# Changing a nanobody's interface with thioredoxin

The target was thioredoxin from Candidatus Midichloriaceae: MLPVTDKEFKQEIEEYDGLAIVDFWAEWCGPCKAFMPILKEVTEKIEVRVKVMSMDIDENPDTPTRFGVRSIPTLMMFKKGKHIDTKVGSMQRDALEEWIKSNA

The starting binder was a nanobody (VHH): QVQLQESGGGLVQAGGSLRLSCAASGNTGSIVRMGWYRQAPGKEREFVASILRSGSTYYADSVKGRFTISRDNAKNTVYLQMNSLKPEDTAVYYCAVRTVSYGGAVELSTYWGQGTQVTVSS

Co-folded model of the target and the binder:
Amino acid sequence: MLPVTDKEFKQEIEEYDGLAIVDFWAEWCGPCKAFMPILKEVTEKIEVRVKVMSMDIDENPDTPTRFGVRSIPTLMMFKKGKHIDTKVGSMQRDALEEWIKSNA
Amino acid sequence: QVQLQESGGGLVQAGGSLRLSCAASGNTGSIVRMGWYRQAPGKEREFVASILRSGSTYYADSVKGRFTISRDNAKNTVYLQMNSLKPEDTAVYYCAVRTVSYGGAVELSTYWGQGTQVTVSS
């Protein structure tokens, strides 16, 4: 899963003409690290084109503040560059698949 | 809850130095990040520097090489050493502290100081 930074966020997410998910995380966040393999596996296998990137909230102070990230892990979904939904905390595989498909 | 007390601001000539301090009290064991933001008149608040519990540091490009953030863990105090100051550094500087609580997700809270004025004359 490729990282995105504050400097690249506009180009990678807000200028992306498709469906994107940003996973906000931190190195000290055990639940974040446990969830990342699940997110990667589901999004790689799903028959929906979705761009998935991770953002380390410690290395990137501006974007998490701008979007009001109050807990981690947090997934934010963008469609054609617009923030359309947020899921806080880990998700089960089925819920994650349904969430992606319903917004495709 | 965390309370923050900032100090060390003032008026200084360009090229000079100042050292800001921010002491945290209250539930300080939950702090994962301490740092500084600044806000110049008519501009949005911007990130300056942060230091993590691990000791890792991060700086805005505009201050790299001139500012140094450090921490005294025993006193729960973060410092910002500001060298080679420029008129563009004039702003109200805010201490910011991020805390966590554990539940289902890891909940983040940010606490802000009252701000301290830094004025750099040309």

Residues are numbered sequentially along each chain, not by an antibody scheme. All structures and outcomes here were predicted by computer, and none was checked by experiment.

The site centered on target W28, against which binder V32, V100, V106 and L108 packed. In CDR3, V106 and L108 also formed backbone hydrogen bonds with target I72 and R70, respectively. In CDR2, L52 and Y58 lay against target D58, with Y58 also reaching target E59. From the framework, F47 rested on target P61 and D61 formed a salt bridge with target K7.

Each trial changed the reference, meaning the best design so far, and was compared with it.

## Trial 1: G104→D

The predicted effect of G104→D was favorable for binding. Neither glycine nor aspartate held a steady target contact at this CDR3 position, so contacts did not explain the gain. Replacing glycine may have limited the loop's flexibility. D104 was carried forward.

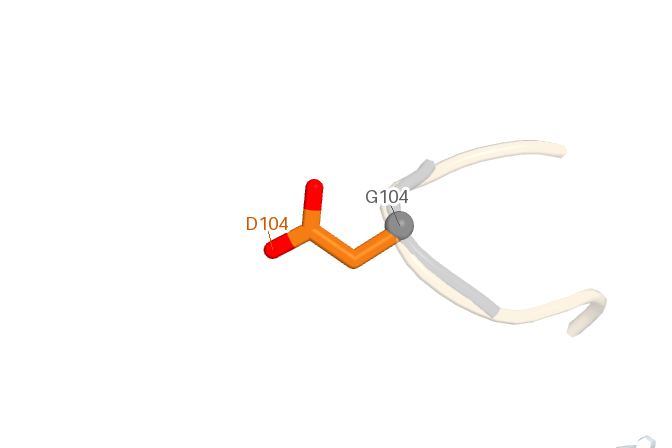
G104→D, with no target residue near enough to draw; close-ups show the old side chain in gray, the new in orange and target residues in blue. The close-ups each come from a single predicted structure, whose polar contacts are dashed; the text goes by what most predictions agree on, which may be fewer bonds.

## Trial 2: A105→F

Binding was modelled for A105→F, which hurt it badly. Alanine in CDR3 had only grazed target S71, I72, V88 and G89, and phenylalanine left no reliable pose. The space was probably too shallow for an aromatic ring. A105 stayed.

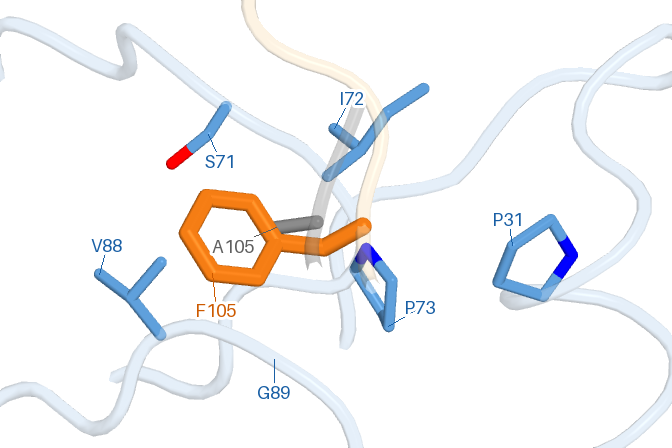
A105→F beside target P31, S71, I72, P73, V88 and G89.

## Trial 3: R33→I + R98→S

Taken together, R33→I + R98→S appeared to strongly disfavor predicted binding. R33 in CDR1 had brushed target I57, D58 and P61, while R98 in CDR3 had formed a salt bridge with D58. The variant had no convincing placement and was dropped. Removing positive charge beside an acidic patch was a plausible cause, though neither change could be blamed individually.

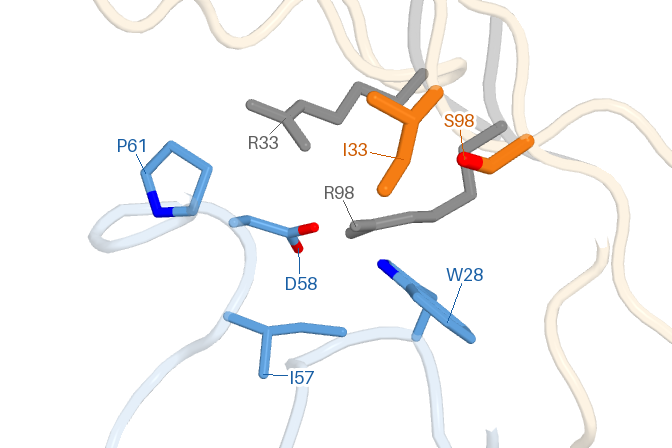
R33→I + R98→S near target W28, I57, D58 and P61.

## Trial 4: Y58→K + Y102→G

Carrying Y58→K + Y102→G, the modelled complex appeared far less stable than the reference. Binder Y58 had packed against target E59, and Y102 in CDR3 had lightly touched target W28. With both rings gone, no dependable pose emerged, perhaps through lost packing or a looser loop. Both tyrosines were kept.

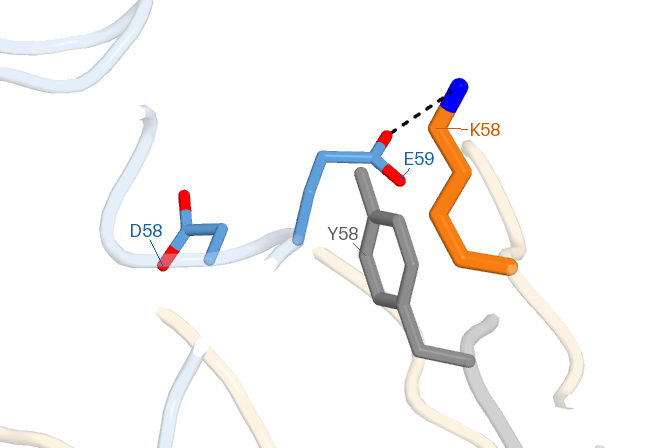
Y58→K beside target D58 and E59.

## Trial 5: R33→N

For R33→N, the computed effect on binding was about neutral. Asparagine replaced arginine's glancing contacts with a hydrogen bond to target D58, so a positive charge here seemed dispensable. This pointed toward R98→S or the nonpolar isoleucine as the trouble in trial 3, without settling which. The reference kept R33.

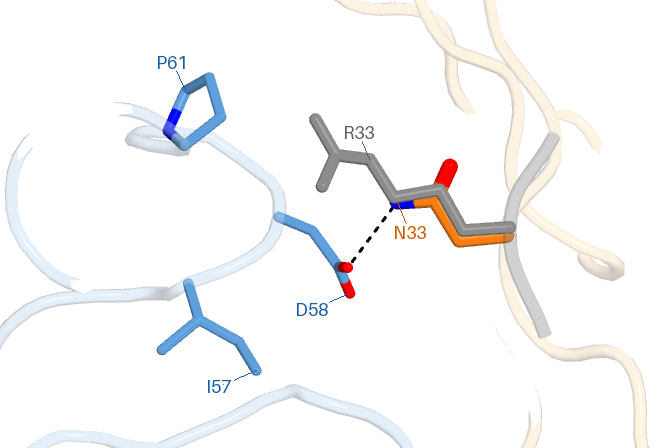
R33→N near target I57, D58 and P61.

## Trial 6: L52→F + A105→T

Binding was evaluated for L52→F + A105→T, which sharply lowered the predicted affinity. Binder L52 had packed against target D58, and A105 had skimmed the surface around target S71 and V88. The variant could not be placed with confidence. Either the larger ring or the branched, polar threonine might have fitted poorly, and neither was kept.

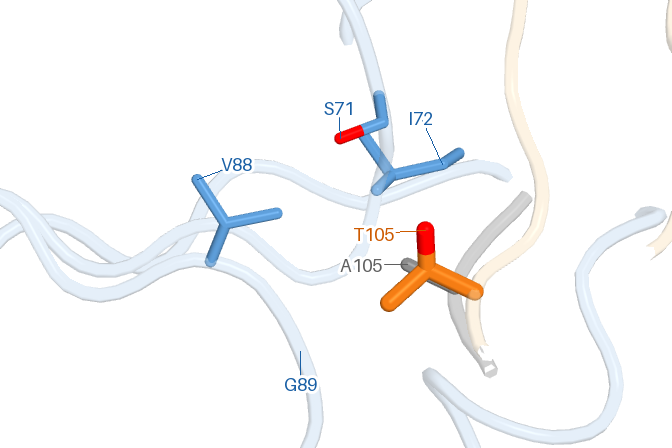
A105→T beside target S71, I72, V88 and G89.

## Trial 7: Y58→K

Taken on its own, Y58→K appeared highly unfavorable for modelled binding. Lysine traded tyrosine's packing on target E59 for salt bridges with target D56 and E59, and the binder shifted. Binder R33 now packed on target W28 and D58, and binder Y37 hydrogen-bonded to the D58 backbone.

However, binder F47, L52 and D61 lost their respective contacts with target P61, D58 and K7. Matching charges apparently could not repay the loss of the original arrangement. Y58 stayed.

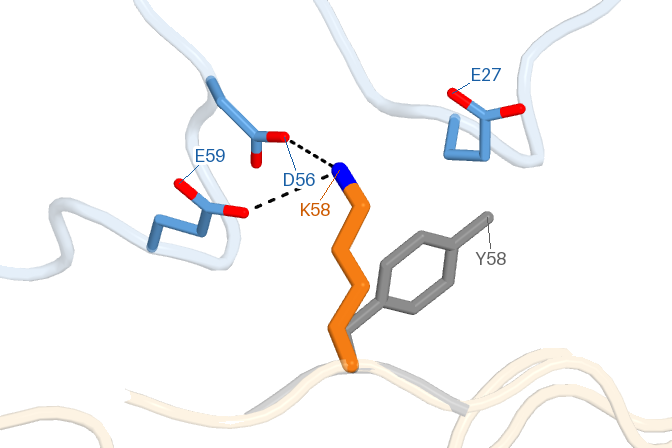
Y58→K near target E27, D56 and E59, with the old binder laid onto the new pose.

## Trial 8: E107→G

With E107→G, the predicted complex appeared much less stable than the reference. Glutamate had made only faint contact with target R70 and S71, yet glycine gave no trustworthy pose. Position 107 lay between binder V106 and L108, so extra flexibility may have unsettled their backbone hydrogen bonds to the target. The change was discarded.

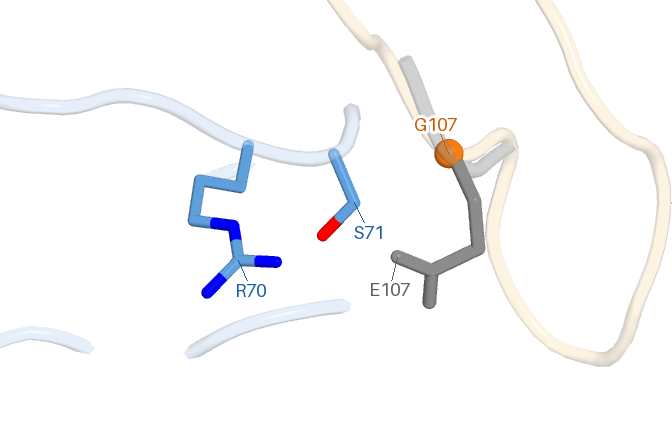
E107→G beside target R70 and S71.

## Trial 9: L52→K

The expected effect of L52→K on binding was strongly unfavorable. Leucine had packed against target D58, and although lysine offered the opposite charge to that aspartate, no reliable pose resulted. Leucine's compact, nonpolar shape may have mattered more than charge pairing. L52 stayed.

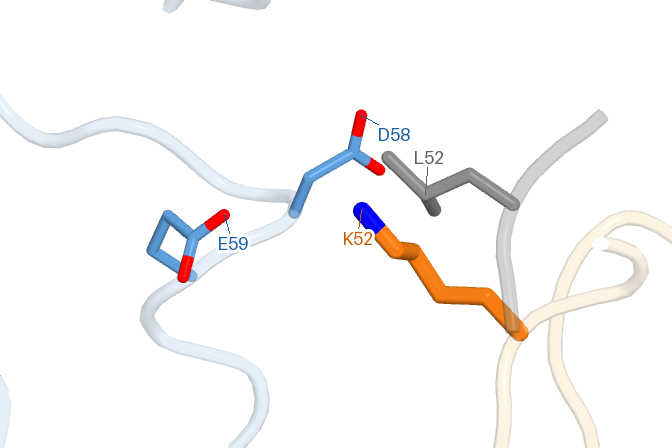
L52→K near target D58 and E59.

## Trial 10: E107→A

Binding was computed for E107→A, which neither clearly helped nor hurt it. Alanine grazed target R70 and S71 just as glutamate had. The negative charge therefore seemed unnecessary, which supported backbone flexibility as the problem with glycine. The reference kept E107.

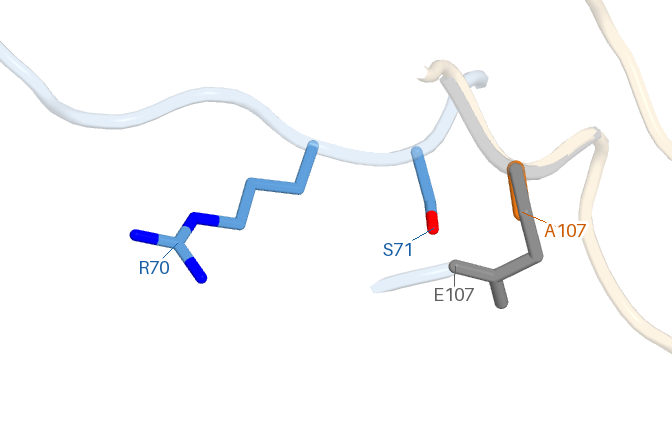
E107→A beside target R70 and S71.

## Trial 11: A105→P

By itself, A105→P appeared to favor predicted binding. Proline packed against target S71, V88 and G89, which alanine had only brushed. Neighboring binder D104 now packed on target P31 and hydrogen-bonded to the backbone and side chain of target S90, although binder L108 lost its packing on target I72.

Proline's small ring probably filled a space that phenylalanine had overfilled, while holding the loop in a useful shape. P105 joined the reference.

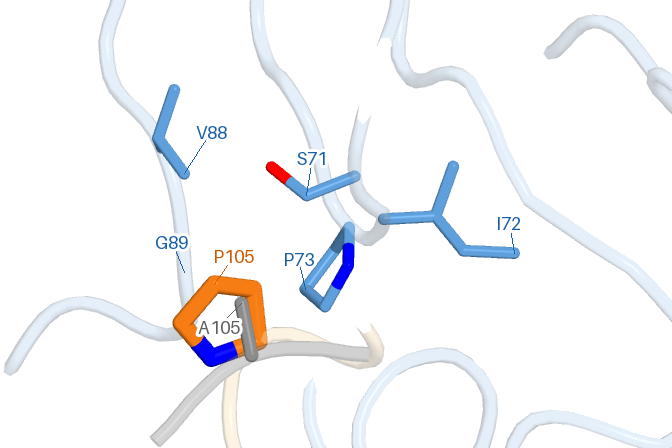
A105→P beside target S71, I72, P73, V88 and G89.

## Trial 12: T110→D

Carrying T110→D, the computed complex appeared more stable than the reference. Neither residue at this CDR3 position touched the target steadily, and binder R98 lost its salt bridge with target D58. The contacts left the gain unexplained, but suggested that this bridge was not essential. D110 was carried forward.

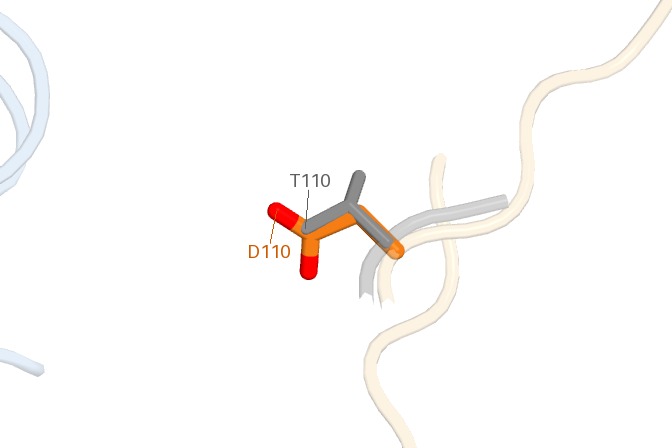
T110→D, with no target residue close enough to draw.

## Trial 13: V100→M + L108→Q

For V100→M + L108→Q, the modelled effect on binding was very unfavorable. Both new CDR3 residues still packed on target W28. Glutamine kept its contacts with target R70 and added a hydrogen bond to the backbone of target V69, but lost leucine's packing on target S71. Binder L52 gained packing on target E27 and W28, and binder S54 hydrogen-bonded to E27.

Despite the added contacts, a longer or more polar side chain may have spoiled the nonpolar fit around W28. The two effects could not be separated, and both changes were dropped.

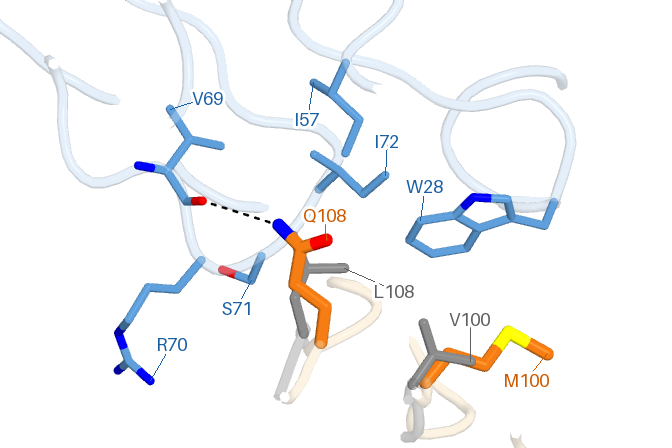
V100→M + L108→Q near target W28, I57, V69, R70, S71 and I72.

## Trial 14: G103→W

Binding was modelled for G103→W, which weakened it greatly. Tryptophan merely grazed target P31, as glycine had, so contacts did not account for the loss. CDR3 may have needed a backbone turn that glycine makes easily. G103 stayed.

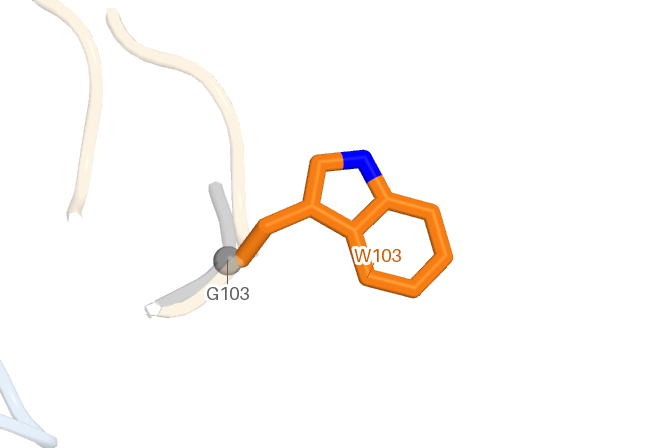
G103→W, with no target residue within drawing range.

## Trial 15: Y58→F + L108→S

As a pair, Y58→F + L108→S appeared to weigh heavily against predicted binding. The pose rearranged, taking binder position 58 from target D58 and E59 to target W28, I57, V69, R70 and S71. Serine hydrogen-bonded to target E59, giving up leucine's packing and its backbone bond with R70. Losing either the leucine anchor or the tyrosine hydroxyl could have prompted the move. Neither change was kept.

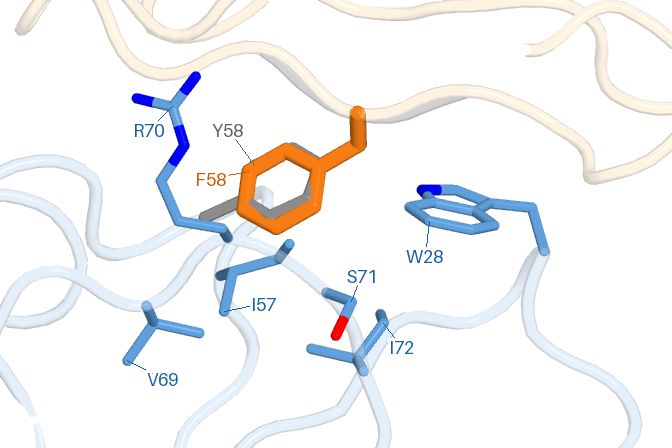
Y58→F near target W28, I57, V69, R70, S71 and I72, with the old binder laid onto the new pose.

## Trial 16: D104→P

With D104→P, the modelled complex appeared less stable than the reference. Aspartate had packed on target P31 and S90 and hydrogen-bonded to S90, whereas proline made no lasting contact. Its nonpolar ring could not replace those hydrogen bonds, which likely explained the decline. D104 stayed.

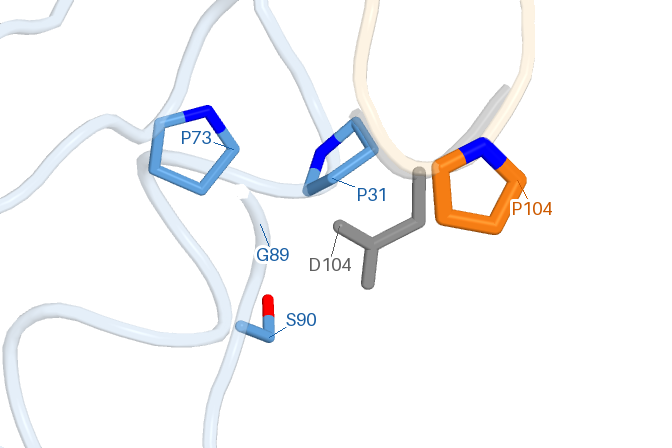
D104→P near target P31, P73, G89 and S90.

## Trial 17: L52→Y

The computed effect of L52→Y was markedly unfavorable for binding. Tyrosine still packed on target D58, but binder F47 came off target P61 and binder D61 lost its salt bridge with target K7. The larger side chain may have pushed the framework away. L52 was retained.

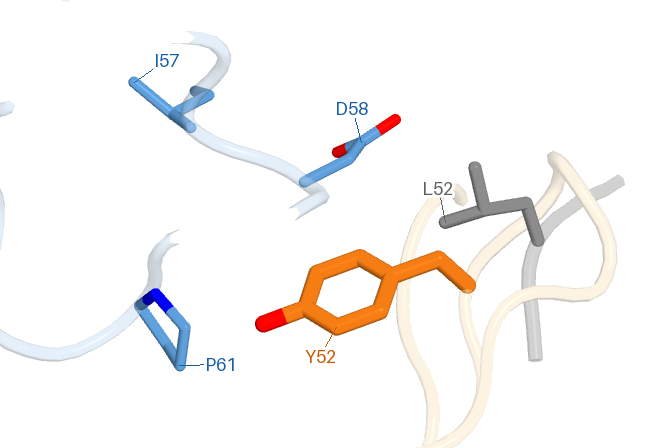
L52→Y near target I57, D58 and P61.

## Trial 18: S56→T + E107→I

Binding was evaluated for S56→T + E107→I, which improved the predicted affinity. Binder position 56 in CDR2 still had no steady target contact, and isoleucine only brushed target R70 and S71, like glutamate. Both new side chains branch near the backbone and might have steadied their loops, but the contacts offered no explanation and neither change could be credited alone. Both were kept.

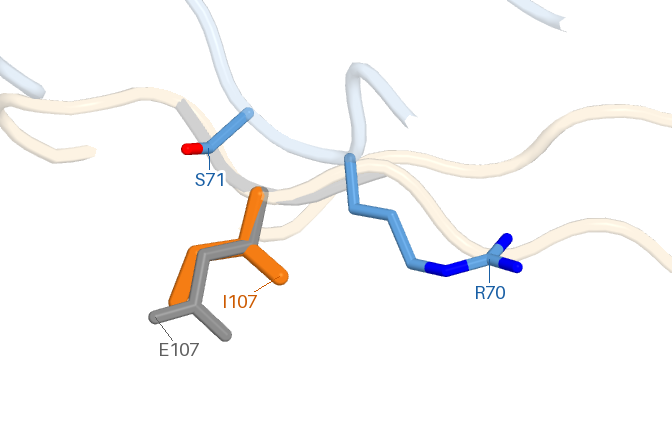
E107→I beside target R70 and S71.

## The best design

The best design combined G104→D + A105→P + T110→D + S56→T + E107→I and was predicted to bind far better than the start: QVQLQESGGGLVQAGGSLRLSCAASGNTGSIVRMGWYRQAPGKEREFVASILRSGTTYYADSVKGRFTISRDNAKNTVYLQMNSLKPEDTAVYYCAVRTVSYGDPVILSDYWGQGTQVTVSS

Its interface was modelled with confidence, and binder R33 now formed a salt bridge with target D58.

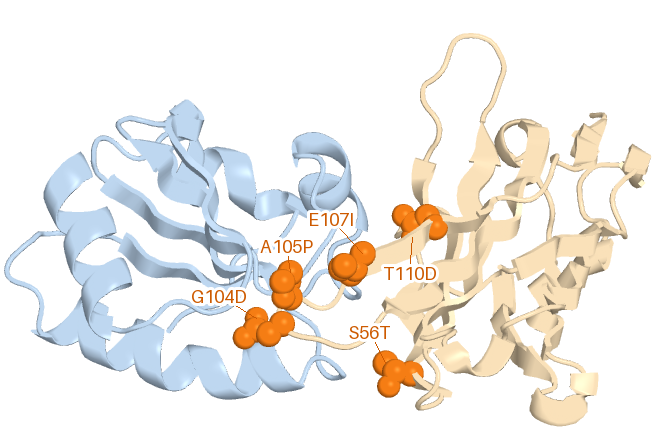
The whole final complex, with the target pale blue, the binder pale orange and side chains differing from the start as orange spheres.

## What this target wants from a binder

The predictions favored nonpolar packing around target W28, supplied by binder V32, V100, V106 and L108, together with backbone hydrogen bonds to target R70 and I72. In CDR3 they preferred glycine at 103, aspartate at 104 to bond with target S90, and a compact proline at 105 against target S71, V88 and G89. Aspartate at 110 helped without a steady contact, and position 107 accepted varied side chains but not glycine.

At the acidic patch of target D58 and E59, they favored binder L52 and Y58, with arginine or asparagine at 33. The framework contacts of binder F47 with target P61 and binder D61 with target K7 also seemed worth preserving.

They disfavored aromatic bulk at binder positions 52, 103 and 105, lysine at 52 or 58, and proline at 104. Polar replacements for L108 also fared poorly, though they were tried only alongside other changes.